# Antibody edits against ribosomal protein bS6

The target is small ribosomal subunit protein bS6 from Alphaproteobacteria.

Target sequence: MALYEHVFLARQDIAPQQVDELLKTYKNVIESHGGKVERTENWGLRSLAYRIRKNRKAHYVLINIDAPAAAIAEMERQMRINEDILRYITIRVEKHEKEQSAMLSRPDRDDFPGKDEERPRPSRRQYEDVVEGGVE

Starting antibody Fv, numbered sequentially along each chain: VH: EVQLVESGGGLVQPGGSLRLSCAASGFNFRRHNMNWVRQAPGKGLEWVGQILNSFYDYTTHYAESVKGRFTISRDDSKNSLYLQMNSLKTEDTAVYYCAREGLFIAGSLAYWGQGTTVTVSS VL: DIVMTQTPLSLSVTPGQPASISCKSSQSLLGDDGKEKLNWVLQKPGQSPQRLIYEMSNRASGVPDRFSGSGSGTDFTLKISRVEAEDVGVYYCMQSLELITFGQGTKLEIK

Modelled complex:
Amino acid sequence: MALYEHVFLARQDIAPQQVDELLKTYKNVIESHGGKVERTENWGLRSLAYRIRKNRKAHYVLINIDAPAAAIAEMERQMRINEDILRYITIRVEKHEKEQSAMLSRPDRDDFPGKDEERPRPSRRQYEDVVEGGVE
Amino acid sequence: EVQLVESGGGLVQPGGSLRLSCAASGFNFRRHNMNWVRQAPGKGLEWVGQILNSFYDYTTHYAESVKGRFTISRDDSKNSLYLQMNSLKTEDTAVYYCAREGLFIAGSLAYWGQGTTVTVSS
Amino acid sequence: DIVMTQTPLSLSVTPGQPASISCKSSQSLLGDDGKEKLNWVLQKPGQSPQRLIYEMSNRASGVPDRFSGSGSGTDFTLKISRVEAEDVGVYYCMQSLELITFGQGTKLEIK
């Protein structure tokens, strides 16, 4: 058993509900292999710094996992063959995380997604949201 | 606290080589794209190049003035960024800064190191 | 390469007065995501550069609200509503649409 921080990017053209299904799928993989998902952070659809497989945006998801290494390996193996997954990174951490990602709690939030997803999805974007670069 | 500390600067003759390092701490280094920026004495800032993170397969890009002579690399296990400089010219004389990009904004250089000085002279 | 041109290159301002710096790019900085890829960087005397503004109008953490960025396309402006002594330094605009290019810098001095 070890503590992991996992981030995956899902392709831009899937709906938020499809991202939720991906999360459920991978949570089930972790739990069926003796692990536990401690917390998830769905940061929504965000601009990529650079394009990946013709995507200019991606759904950015963070998952805190407490699991055997085998559970991580199986989840990553399934992600590698899932065409909805663009990229992922898993980092082993030393401590059980008690706080949300430090970057989300800072006023300068260009290191993590802002509040772009809070705007009404059928309406046009307002400039006050306003440029991407932080959670504001 | 986010820290970036450059080292490896010094005096070198034209045609020589030098390797700069940037030690990172206080953040998840492997998640960030990294850049080198230089400033010649009395001059403005000049972008040197970048190396992207593993999401982008560690892709590198370089300013035309250094392409073919400079190589950027990184070691995520050591939280370190490197600049290998070969075939140095007098116009490469500058303070060299490492700078961290944000996660989602290309070229948003939020954090900068203190710089290390490279002098190329006969 | 995208060329960034700043005016003026030097600016002397009485404390408490406003200041304005223009930045023009050789091509539009509007990205595919609808964001203007224009940034402002300040280098105070003897210090490393620091980010002021990203994506045209967003202030970086710790930057006072007397700093504001505006513009679109190829024309951008940094404004300081009331210049203070601590604002002395060289201001650079910087495009991040296609790699990175800096303007020449604008030196701000207190007179």

All structures and binding effects described here come from computation, and none has been measured in a laboratory.

## Heavy-chain F55→Y/I105→L

This pair is annotated as reducing predicted affinity. In the parent sequence, the best design so far, heavy-chain F55 in CDR-H2 lies against target V7, L9, R87, Y88 and I89, while heavy-chain I105 in CDR-H3 only grazes the target. The mutant cannot be placed reliably. Tyrosine's hydroxyl may suit that largely nonpolar patch poorly, but the two edits cannot be judged separately.

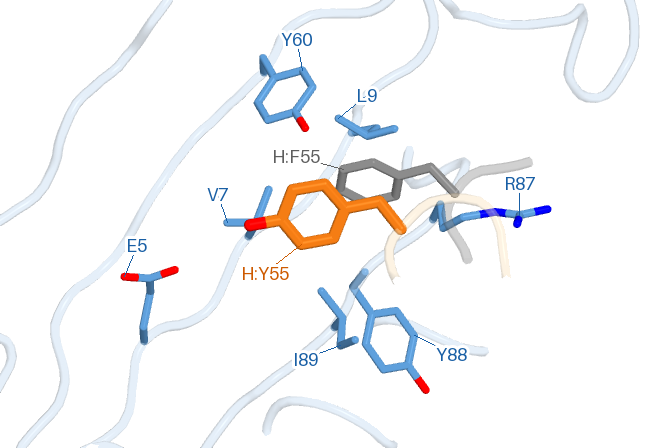
Heavy-chain F55→Y, with the old side chain in gray, the new one in orange, and target residues including V7, L9 and I89 in blue. These views use one predicted model apiece and draw its polar contacts as dashes; the description keeps to bonds found in a majority of the models.

## Heavy-chain R31→I

The computed verdict on this mutant is strongly beneficial, and it becomes the parent sequence. This CDR-H1 position trades a salt bridge with target E5 for packing against target M103. The antibody shifts: heavy-chain Y111 reaches target P107, light-chain S61 makes a backbone hydrogen bond to target D110, and heavy-chain F104 leaves target P113. An exposed salt bridge competes with water, so burying a nonpolar side chain may be worth more here.

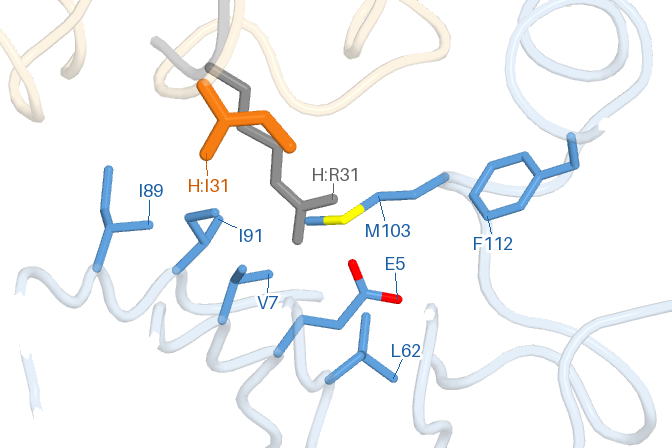
Heavy-chain R31→I, with target E5, V7 and M103 among the residues drawn.

## Heavy-chain L52→I

With L52→I, predicted binding comes out weaker than for the parent sequence. Either side chain at this CDR-H2 position rests against target Y50, but the mutant loses the hydrogen bond from heavy-chain Q50 to that tyrosine, even as heavy-chain I31 gains target V7. Branching nearer the backbone may disturb the fit around the ring. Leucine stays.

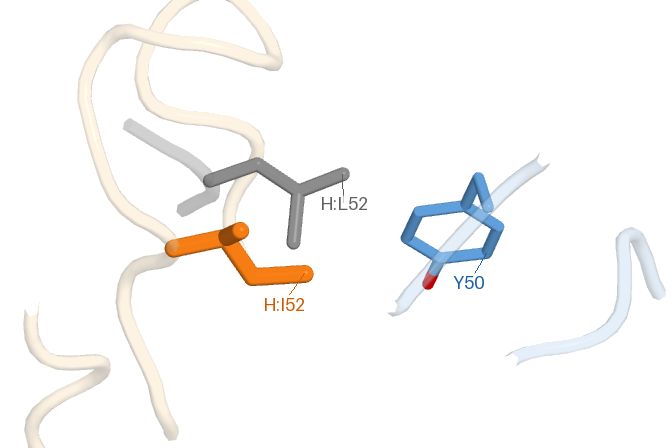
Heavy-chain L52→I beside target Y50.

## Heavy-chain L103→H

The prediction labels this edit affinity-reducing. In CDR-H3, leucine packs against target D111 and makes a backbone hydrogen bond to it. Histidine instead meets target Y60 and F112 in a shifted pose. Heavy-chain F104 also loses target D111, although light-chain R51 gains a salt bridge there. The polar ring seems to draw the loop out of a better arrangement, and the edit is dropped.

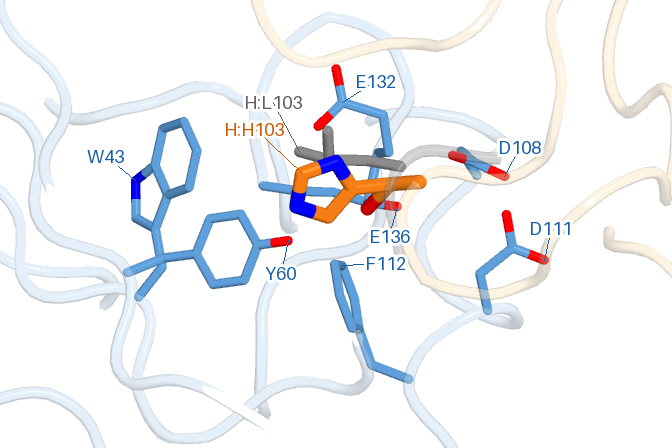
Heavy-chain L103→H, with target residues including Y60, D111 and F112.

## Heavy-chain S54→K/G102→A

This mutant earns a beneficial verdict in the prediction, and both edits carry forward. Serine in CDR-H2 only brushes target I89, whereas lysine packs against it, plausibly through its long hydrocarbon stem. Alanine in CDR-H3 makes only glancing contact, as glycine does, but could stiffen the loop. The pose also moves, and neither edit can take sole credit.

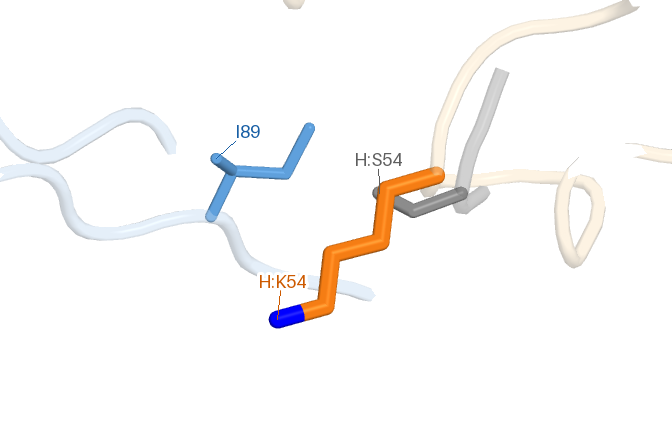
Heavy-chain S54→K beside target I89.

## Heavy-chain F55→L/I105→E

With these edits, modelled binding is far weaker than for the parent sequence. Leucine keeps the contacts with target R87, Y88 and I89 but loses V7 and L9. Glutamate gives up isoleucine's packing on target P113 and merely skims target E118 and R121. As the antibody shifts, other contacts break, including the salt bridge from heavy-chain R100 to target D111. Lost nonpolar contact at either position could be responsible, and neither edit is kept.

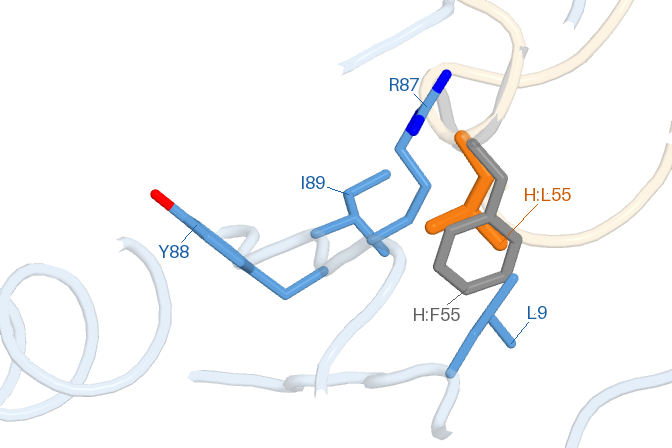
Heavy-chain F55→L with target L9, R87, Y88 and I89, the old binder laid onto the new pose.

## Heavy-chain L103→M

The computed annotation for L103→M is affinity-neutral, so leucine remains. Methionine still packs against target D111, adds a backbone hydrogen bond to it, and touches target W43 in place of target M103. The pose moves, with gains and losses elsewhere. Read alongside the histidine mutant, this suggests that a flexible nonpolar side chain suits the position better than a polar ring.

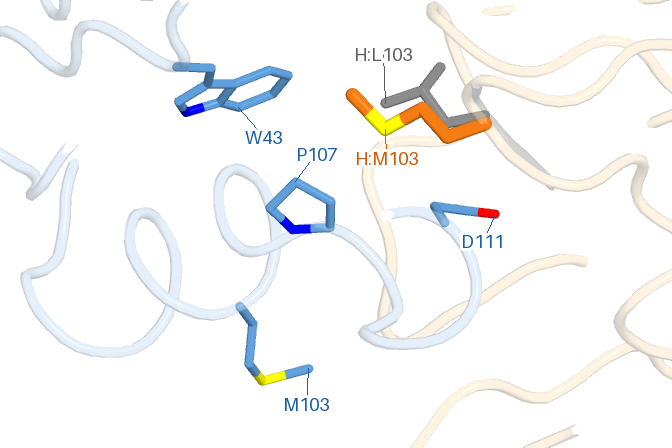
Heavy-chain L103→M amid target W43, M103, P107 and D111.

## Heavy-chain Y56→V

The predicted verdict here is strongly detrimental, and tyrosine stays. In the parent sequence, this CDR-H2 residue lies against target A49, Y50 and I52 and hydrogen-bonds to the backbone of the first two. Valine is much shorter and has no hydroxyl, so it probably cannot do both jobs. The mutant yields no trustworthy pose in which to check this.

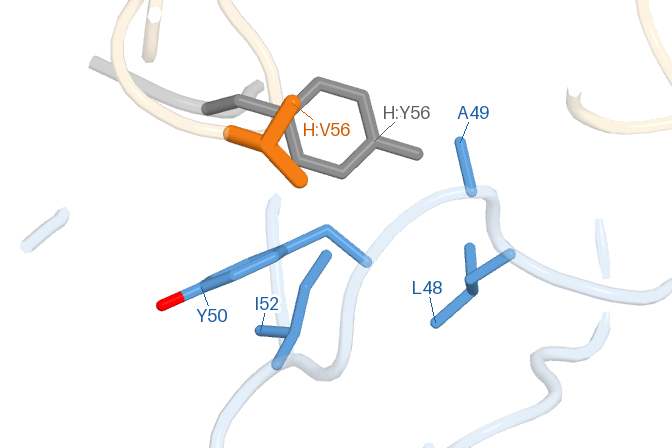
Heavy-chain Y56→V with target L48, A49, Y50 and I52.

## Heavy-chain N28→M

With N28→M, binding is expected to be stronger than for the parent sequence, and the edit is kept. Asparagine in CDR-H1 hardly reaches target E5 and L62, while methionine settles against target W43 and L62. The longer, nonpolar side chain appears to gain enough to outweigh a lost hydrogen bond from heavy-chain Y56 to the backbone of target Y50.

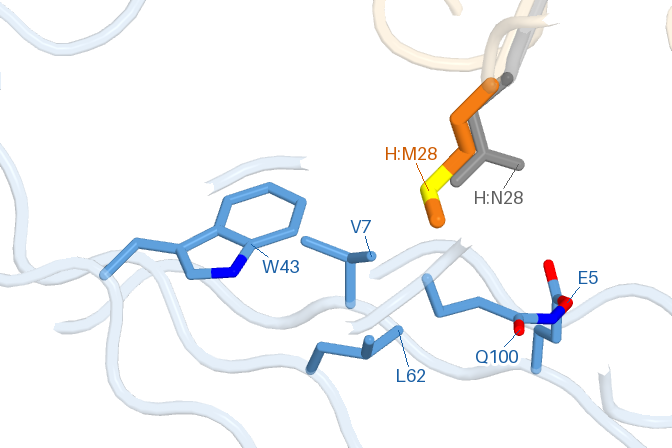
Heavy-chain N28→M, with target residues including E5, W43 and L62.

## Heavy-chain F55→M

This edit is annotated as sharply reducing predicted affinity. Methionine retains target L9, R87 and I89, including the backbone hydrogen bond, but loses target V7 and Y88. Elsewhere, heavy-chain Y56 regains its bond to target Y50, and heavy-chain R30 stops packing on target E5. Because the edit stands alone, it suggests that hydrophobicity is not enough: the patch seems to need phenylalanine's broad, flat ring, which is retained.

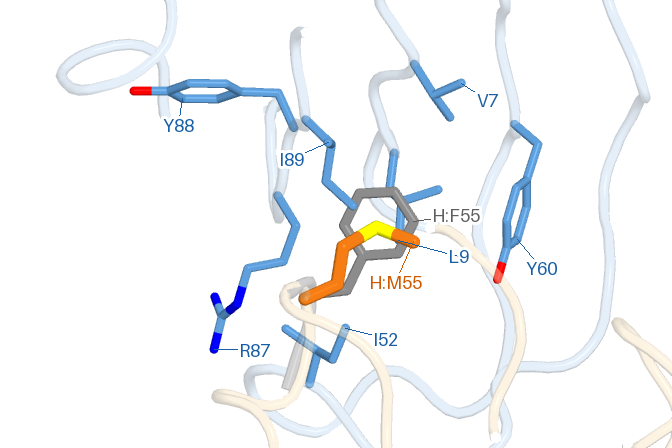
Heavy-chain F55→M, with target residues including V7, L9, Y88 and I89.

## Light-chain D32→S/E55→Y

The computation judges this mutant inconsequential, leaving the parent sequence unchanged. Serine in CDR-L1 gives up aspartate's salt bridges with target R51 and R56. In CDR-L2, where glutamate has no lasting contact, tyrosine reaches target P113, as does heavy-chain I105. The new packing may offset the lost charge pairs, or both may matter little.

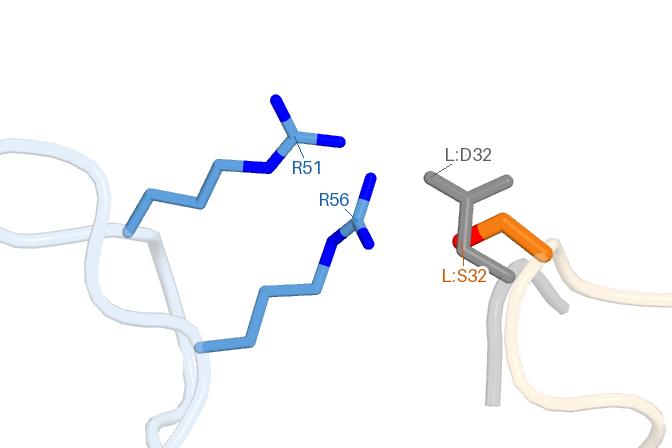
Light-chain D32→S with target R51 and R56.

## Heavy-chain R30→A

With R30→A, computed binding comes out stronger, making this mutant the parent sequence. Arginine in CDR-H1 touches target E5, I89 and I91 and forms a salt bridge with E5; alanine keeps only I91. The pose shifts, heavy-chain M28 moves from target W43 and L62 to E5 and V7, and light-chain D32 loses its bridge to target R56. Removing bulk may let the loop settle, but the contacts alone do not explain the gain.

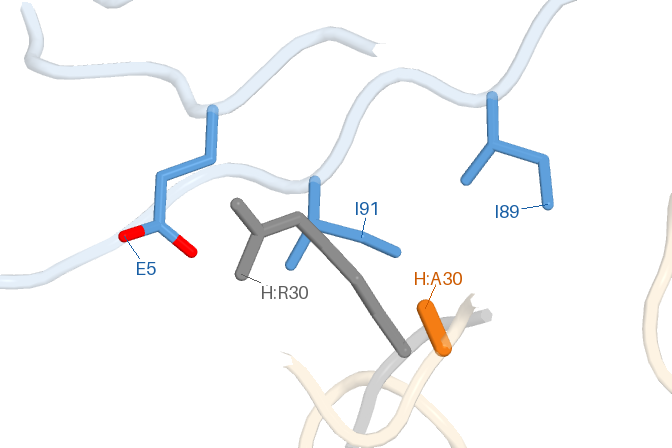
Heavy-chain R30→A with target E5, I89 and I91.

## Heavy-chain Y56→I

The predicted annotation is affinity-reducing, and the edit is discarded. In a shifted pose, isoleucine still meets target Y50 and I52 but loses both the packing and the hydrogen bond at target A49. Together with the valine mutant, this points to a need for tyrosine's reach and hydrogen bonding.

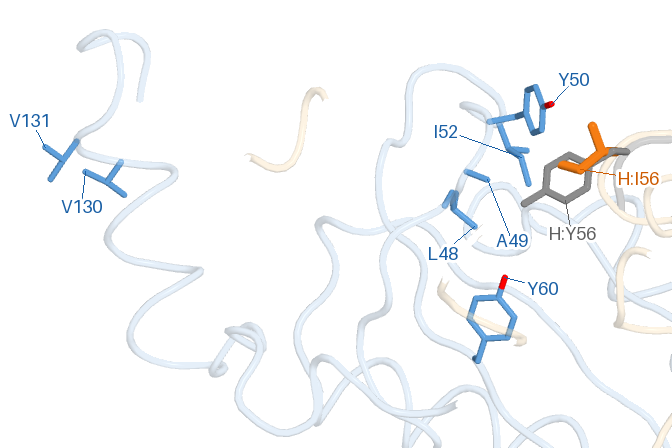
Heavy-chain Y56→I, with target residues including A49, Y50 and I52.

## Heavy-chain I105→K/light-chain D33→L

The modelled verdict on this pair is inconsequential, and neither edit carries forward. Isoleucine's packing on target D110 fades to a graze with lysine, which forms no salt bridge despite its charge. In CDR-L1, leucine loses aspartate's contact with target R119 and only skirts target S47, R56 and K57. The antibody shifts and heavy-chain Y111 gains target P107, perhaps compensating.

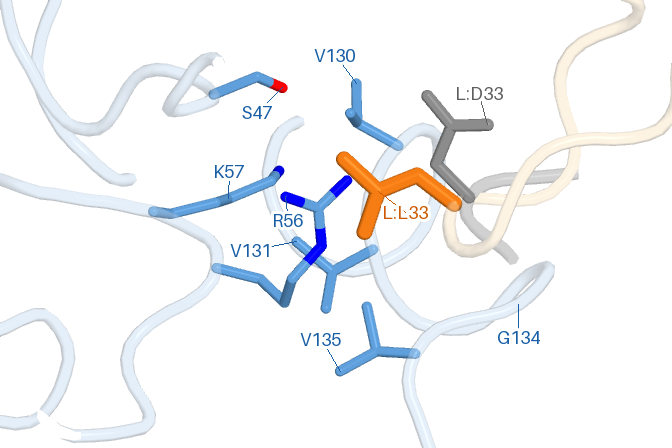
Light-chain D33→L, with target residues including S47, R56 and K57.

## Heavy-chain K54→W

With K54→W, predicted binding is about equal to that of the parent sequence, so lysine stays. Tryptophan also packs against target I89 and adds a hydrogen bond to the backbone of target Y88, but the pose moves and heavy-chain F104 loses target D111. Quite different side chains may serve here if they reach target I89.

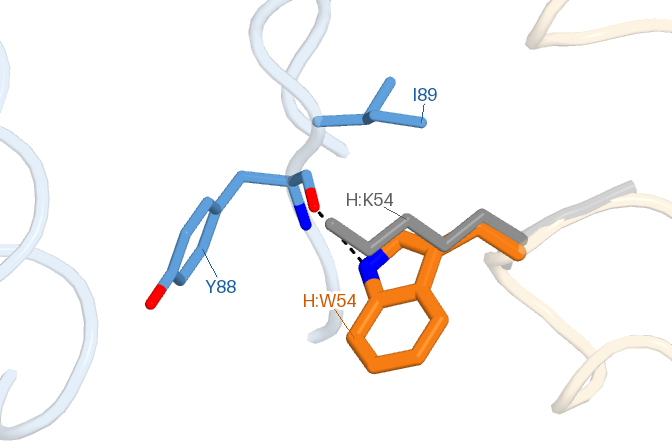
Heavy-chain K54→W beside target Y88 and I89.

## The resulting design

The best design overall carries heavy-chain N28→M/R30→A/R31→I/S54→K/G102→A. It is predicted to bind far better than the start, with a confidently modelled interface.

Its sequence: VH: EVQLVESGGGLVQPGGSLRLSCAASGFMFAIHNMNWVRQAPGKGLEWVGQILNKFYDYTTHYAESVKGRFTISRDDSKNSLYLQMNSLKTEDTAVYYCAREALFIAGSLAYWGQGTTVTVSS VL: DIVMTQTPLSLSVTPGQPASISCKSSQSLLGDDGKEKLNWVLQKPGQSPQRLIYEMSNRASGVPDRFSGSGSGTDFTLKISRVEAEDVGVYYCMQSLELITFGQGTKLEIK

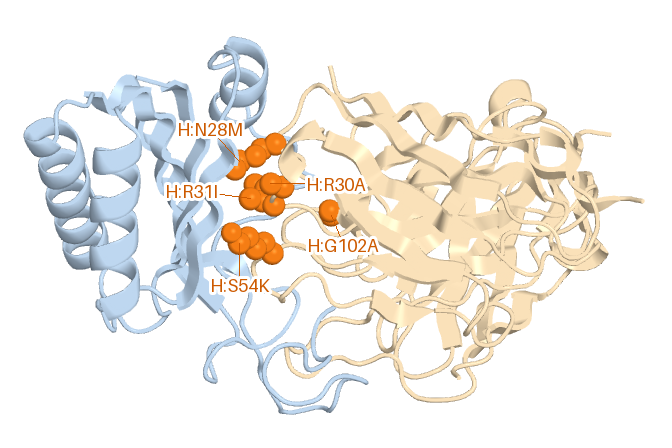
The whole final complex, with the target in pale blue, the binder in pale orange and side chains that differ from the start as orange spheres.

## What this target wants from a binder

The predictions favor two aromatic anchors in CDR-H2: heavy-chain F55 on the strand patch of target V7, L9, R87, Y88 and I89, and heavy-chain Y56 on the loop containing target A49, Y50 and I52. Beside them, they favor leucine at heavy-chain 52 and accept lysine or tryptophan at 54.

In CDR-H1, they favor nonpolar side chains over arginines paired with target E5: heavy-chain M28, A30 and I31 together cover target E5, V7, W43 and I91. In CDR-H3, leucine or methionine suits heavy-chain 103, next to the broadly packed F104. Charge pairs persist at the target's acidic loop, from heavy-chain R100 to target D111 and light-chain R51 to target D110, though no edit tests them directly.

The changes to avoid, by these predictions, are replacing either anchor's ring with a nonaromatic side chain, putting isoleucine at heavy-chain 52, and putting histidine at heavy-chain 103.